# A nanobody against the helical face of a thiamine-binding domain protein

Helical surfaces that mix small polar side chains, a few hydrophobic ones and exposed charges pose an awkward problem: a binder must cover the nonpolar parts while compensating polar groups for the water they lose. The site here was such a surface, on a thiamine-binding protein domain-containing protein from Synergistales. All structures and effects on binding described here came from computational prediction, not from experiments.

Target sequence: MPVRPSGCRRKRVKQGRREEKIPERERGIPVCSLEKTMTCELSFLPIQAEDYSSEVKKVLSMIKNSGLEHIVGDMSTTVRGDPQTVWSLVEAIYDSMFTQCRFVLDIRVSNVCGCN

Starting nanobody (VHH): DVQLVESGGGLVNPGGSLRLSCAASGRTVSTLNTGWFRQAPGKEREFVVAITRSGIITDAVSLEGRFTISRDNAKNTVYLQINSLRPEDTAVYYCASNEGKSALGLLDEDSYDYWGQGTLVTVSS

Numbering is sequential along each chain and follows no antibody scheme. Each variant was made from, and compared with, the best design up to that point, called the parent sequence.

In the starting model, Ile56 of the binder's CDR2 loop lay against target Ser66, Thr85, Ser88 and Leu89. Binder Asp59 formed a salt bridge with target Lys58, and framework Val61 rested on that lysine and target Gln100. CDR3 gathered around target Glu91.

## The loops around target Ser88 and Glu91

With asparagine in place of Ser54 and arginine in place of Gly105, predicted affinity was essentially unchanged. Asn54 kept the serine's contact with target Thr85 and added a hydrogen bond to Ser88, while Arg105, like the glycine, only grazed target Asp95. The starting design remained the parent sequence.

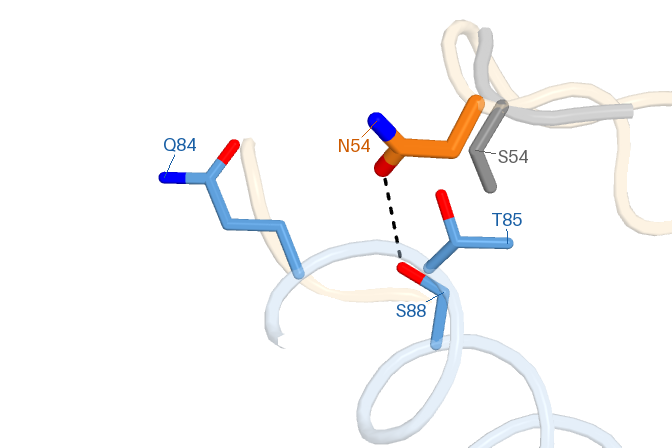
Asparagine (orange) in place of Ser54 (gray), with target Gln84, Thr85 and Ser88 (blue). Here and below, any dashes link polar atoms that lie close in one sampled model; the text goes by what most predictions agree on, which may be fewer bonds.

Proline in place of Ala103 was predicted to be harmful. The alanine had touched target Ser88 and Glu91 and hydrogen-bonded to the glutamate through its backbone. Proline lacks an amide hydrogen, a plausible cause, although the variant could not be placed reliably on the target.

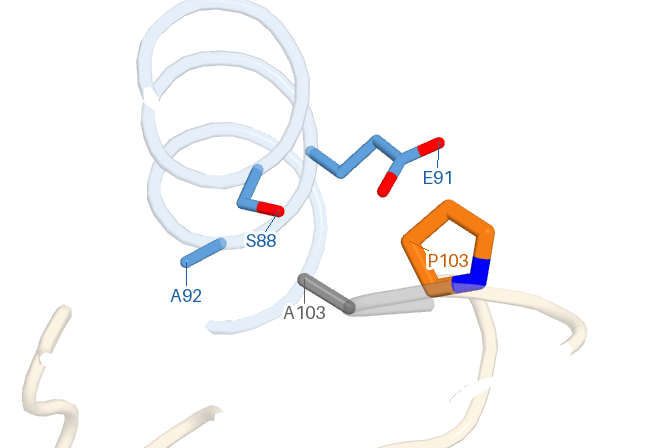
Proline in place of Ala103, overlaid on the parent's pose, with target Ser88, Glu91 and Ala92.

A variant with tyrosine in place of Arg53 and isoleucine in place of Gly105 was predicted to bind more weakly. The original residues had only brushed target Gln84 and Asp95, respectively, and the new binding mode was uncertain, so the contacts offered no explanation.

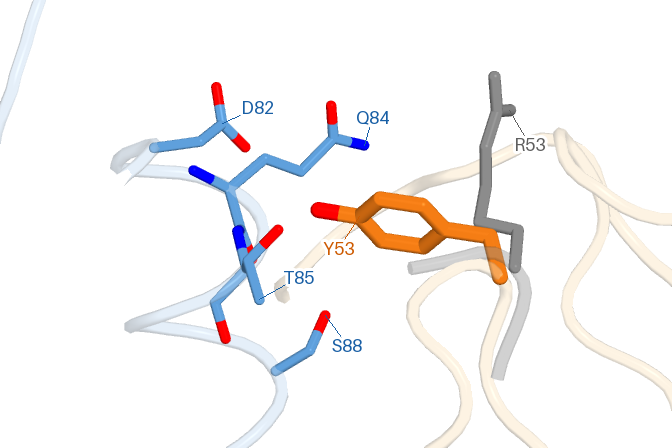
Tyrosine in place of Arg53, with target Asp82, Gln84, Thr85 and Ser88.

Histidine in place of Gly105, tested alone, lowered predicted affinity. No dependable complex emerged. Since the glycine had scarcely met target Asp95, its value may have lain in its small size or backbone freedom.

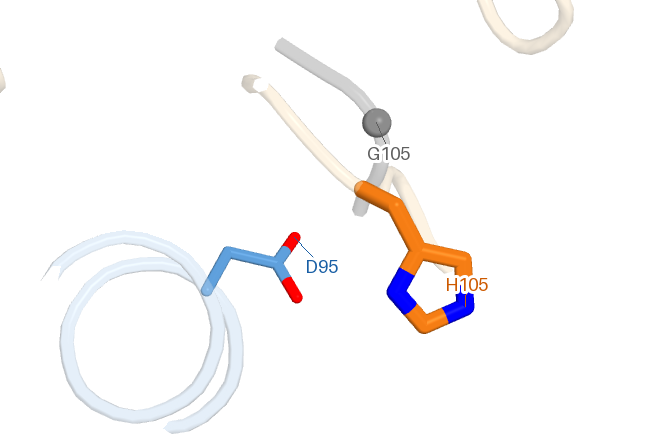
Histidine in place of Gly105, with target Asp95.

Serine in place of Ile56, together with isoleucine in place of Leu106, was predicted to destabilize the complex. Ile56 had nestled among target Ser66, Thr85, Ser88 and Leu89, whereas Leu106 had hardly reached target Asp95. Lost nonpolar packing at position 56 was a likely cause, but the substitutions were not separated and the new geometry was uncertain.

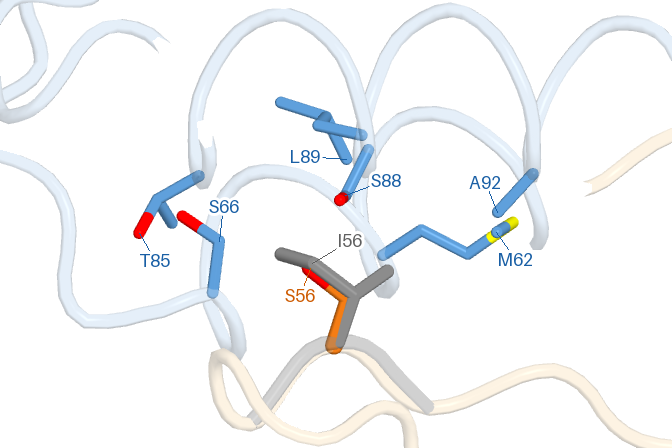
Serine in place of Ile56, overlaid on the parent's pose, with target Ser66, Thr85, Ser88 and Leu89.

With histidine in place of Thr58 and phenylalanine in place of Leu106, predicted affinity fell. The threonine had hydrogen-bonded to target Ser96. Either ring might have crowded that part of the helix, but there was no trustworthy model to confirm it.

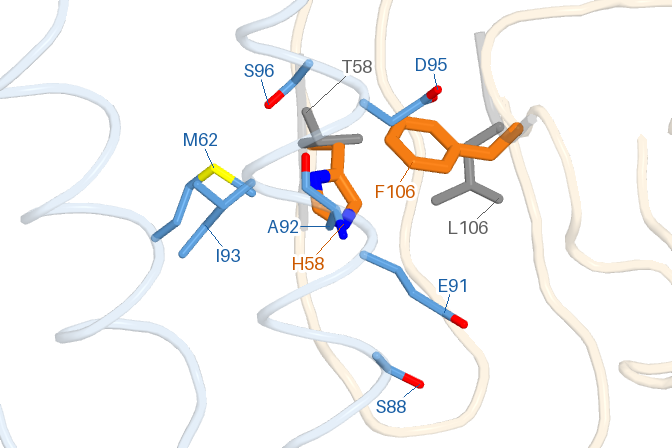
Histidine in place of Thr58 and phenylalanine in place of Leu106, overlaid on the parent's pose, with target Met62, Ala92, Asp95 and Ser96.

Asparagine in place of Ser54, this time alone, raised predicted affinity sharply. The longer amide side chain again kept contact with target Thr85 and hydrogen-bonded to Ser88, which probably accounted for the gain. Elsewhere, binder Leu104 settled against target Asp95, and binder Ala103 lost its packing against target Glu91. The comparison suggested that Arg105 had earlier cancelled the benefit. This variant became the parent sequence.

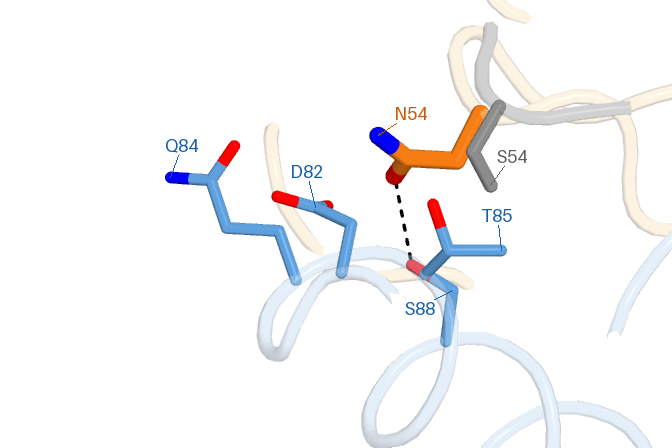
Asparagine in place of Ser54, with target Asp82, Gln84, Thr85 and Ser88.

## The surface from target Met62 to Asp95

Valine in place of Thr52, with isoleucine in place of Leu106, was predicted to be very harmful. The original residues had made only glancing contact with target Ser88 and Asp95, respectively, and the variant's placement was unreliable. The contacts did not explain the loss, though either residue may have helped shape its loop.

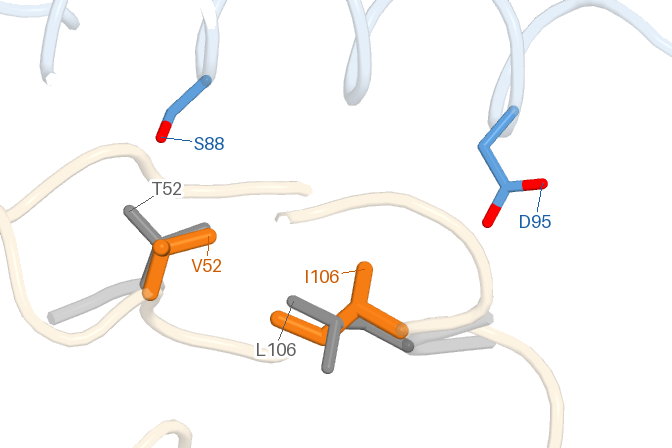
Valine in place of Thr52 and isoleucine in place of Leu106, with target Ser88 and Asp95.

Histidine in place of Leu106 and serine in place of Leu107 were together predicted to destabilize the complex severely. Yet His106 lay against target Ala92, Asp95 and Ser96 and hydrogen-bonded to the latter two, where both leucines had been marginal. Ser107 only skimmed target Asp95, and binder Leu104 lost its packing there. Perhaps the new bonds did not repay the cost of shedding water, or the leucines had supported CDR3 from within.

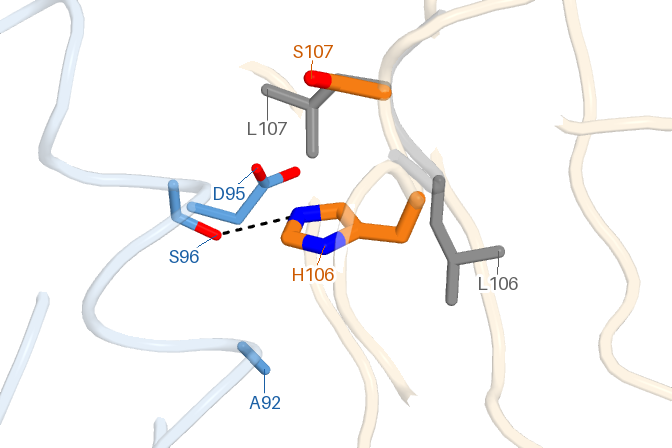
Histidine in place of Leu106 and serine in place of Leu107, with target Ala92, Asp95 and Ser96.

With proline in place of Ala103 and methionine in place of Leu104, predicted affinity fell steeply. Met104 added target Tyr94 to the leucine's contacts, and Pro103 still sat against the helix, but the backbone hydrogen bond to target Glu91 was gone. That loss fitted the earlier proline result, although methionine's share was unknown.

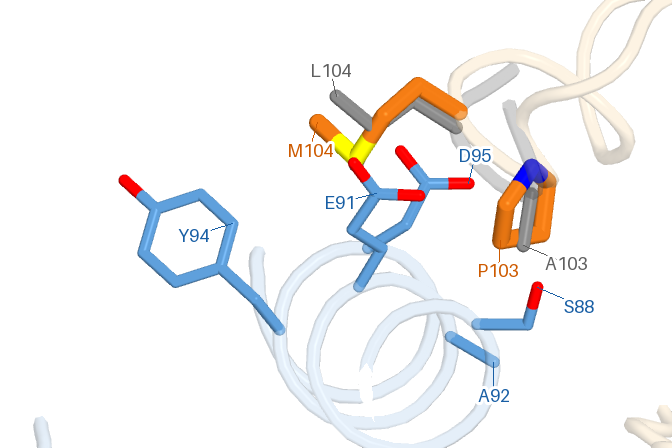
Proline in place of Ala103 and methionine in place of Leu104, with target Ser88, Glu91, Ala92, Tyr94 and Asp95.

Tyrosine in place of Thr58 gave a variant predicted to bind far more weakly. In this parent sequence, the threonine only lightly touched target Met62, Ala92 and Ser96. The variant had no convincing binding mode, and as with histidine here, the ring may have been too bulky.

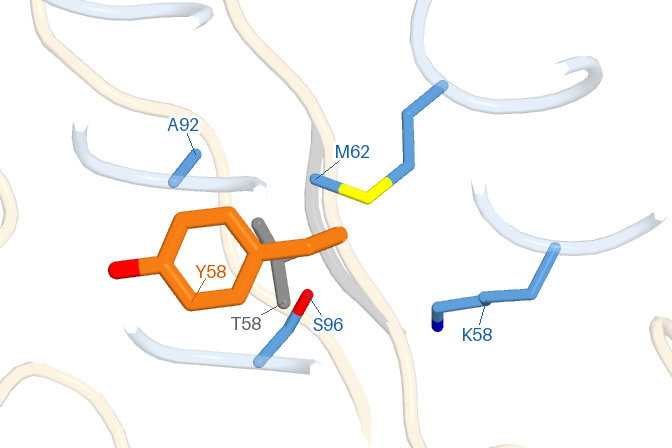
Tyrosine in place of Thr58, overlaid on the parent's pose, with target Lys58, Met62, Ala92 and Ser96.

Glutamate in place of Leu107 was predicted to be strongly harmful. The leucine had sat at the fringe of target Asp95 and Ser96. Repulsion from the aspartate and loss of hydrophobic support were both plausible, but the modelled complex was too uncertain to distinguish them.

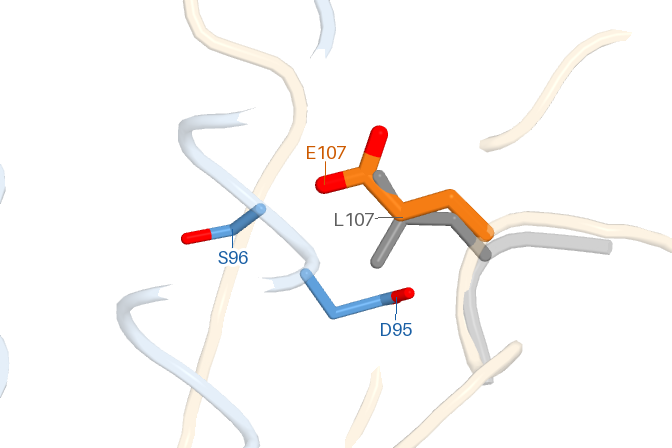
Glutamate in place of Leu107, with target Asp95 and Ser96.

Leucine in place of Ile56, paired with phenylalanine in place of Ile57, greatly lowered predicted affinity. Ile56 had filled the patch around target Leu89, while Ile57 had just reached target Met62. Isoleucine's branched shape may have mattered at either position, though no reliable structure was obtained.

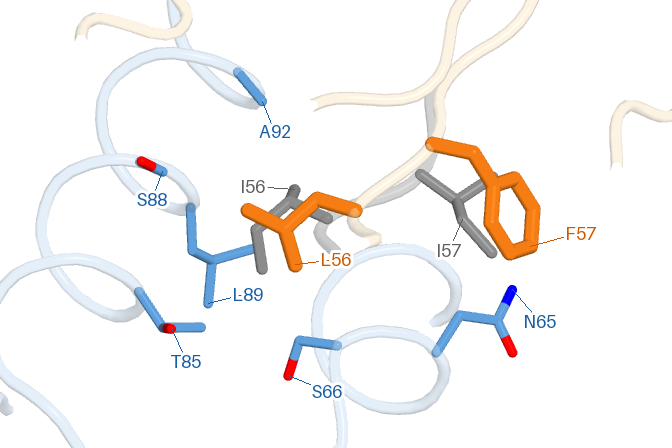
Leucine in place of Ile56 and phenylalanine in place of Ile57, with target Asn65, Ser66, Thr85, Ser88 and Leu89.

## Along the helix from target Gln84 to Ser96

Asparagine in place of Ser102 and tyrosine in place of Leu104 were jointly predicted to be harmless, with no clear gain. Position 102 lost its hydrogen bond to target Glu91, and Tyr104 kept the leucine's contacts with target Glu91 and Asp95. Gains elsewhere, including a hydrogen bond from binder Thr58 to target Ser96, may have compensated. Neither substitution was kept.

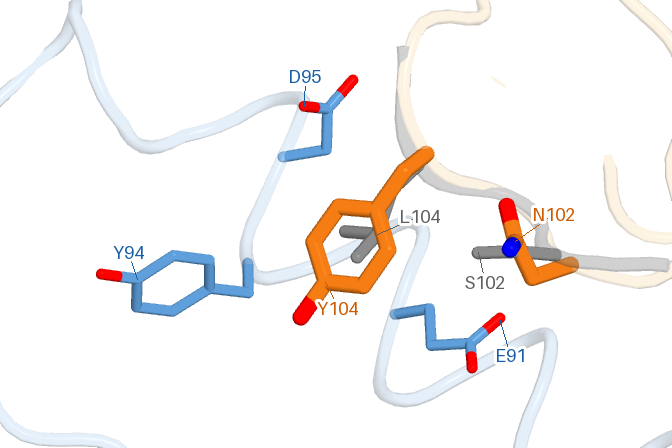
Asparagine in place of Ser102 and tyrosine in place of Leu104, with target Glu91, Tyr94 and Asp95.

A variant with isoleucine in place of Thr58 and threonine in place of Ser102 was predicted to bind more tightly. Ile58 rested on target Ala92, which Thr58 had only grazed, and Thr102 preserved the hydrogen bond to target Glu91. A branched aliphatic side chain plausibly suited the alanine's methyl group, but neither substitution was tested alone. Both entered the parent sequence.

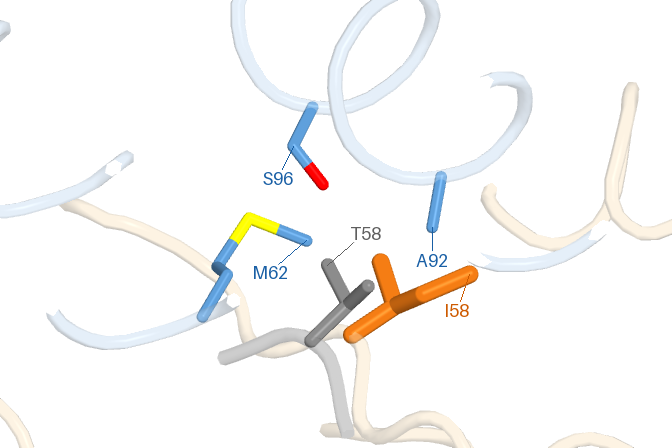
Isoleucine in place of Thr58, with target Met62, Ala92 and Ser96.

With tryptophan in place of Arg53 and phenylalanine in place of Leu104, predicted affinity rose. Trp53 lay against target Gln84, which the arginine had hardly reached, and Phe104 added target Tyr94 to the contacts with Glu91 and Asp95. Binder Ala103 and Leu107 gained packing against target Glu91 and Ser96, respectively, while binder Asn54 drew away from target Thr85. Either ring may have helped by covering more of the helix, and both were kept.

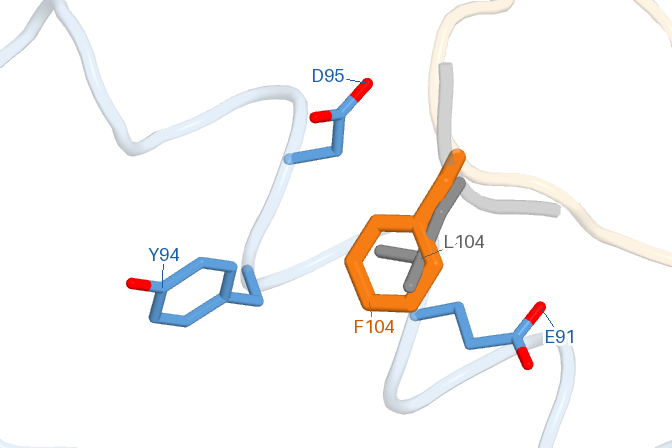
Phenylalanine in place of Leu104, with target Glu91, Tyr94 and Asp95.

## The whole interface

The best design carried Trp53, Asn54, Ile58, Thr102 and Phe104. Its interface was modelled with confidence, and it was predicted to bind far more tightly than the starting nanobody.

Final sequence: DVQLVESGGGLVNPGGSLRLSCAASGRTVSTLNTGWFRQAPGKEREFVVAITWNGIIIDAVSLEGRFTISRDNAKNTVYLQINSLRPEDTAVYYCASNEGKTAFGLLDEDSYDYWGQGTLVTVSS

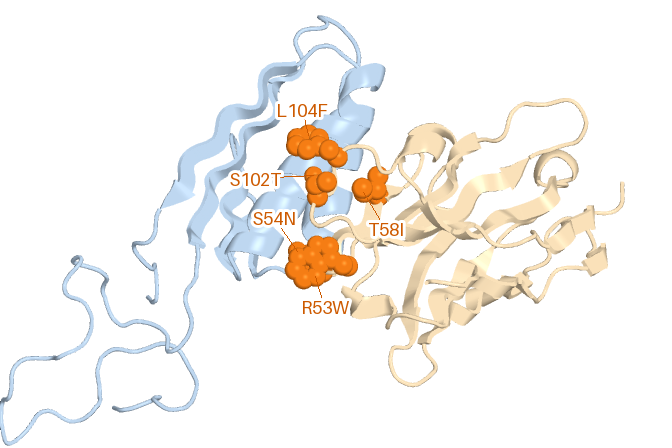
The final complex, with the target pale blue, the binder pale orange and the substituted side chains as orange spheres.

In CDR2, the predictions favored an amide at position 54 that could reach target Ser88, the only gain traced to a single substitution. They also favored keeping Ile56 on the patch around target Leu89. Binder Asp59 and Val61 met target Lys58 in both the starting and final models but were never varied.

The other gains came in pairs: a branched aliphatic residue at binder position 58 with a small hydroxyl-bearing one at 102, and aromatic rings at 53 and 104. Target Glu91 appeared best served by hydrogen bonds from binder position 102 and the backbone of Ala103.

The predictions argued against proline at binder position 103, rings at 58, larger residues at 105 and polar ones at 107. Every variant altering binder Thr52, Ile56, Ile57 or Leu106 also fared worse, though always with a second substitution. Residues that scarcely touched the target were often worth keeping, and extra contacts did not guarantee higher predicted affinity.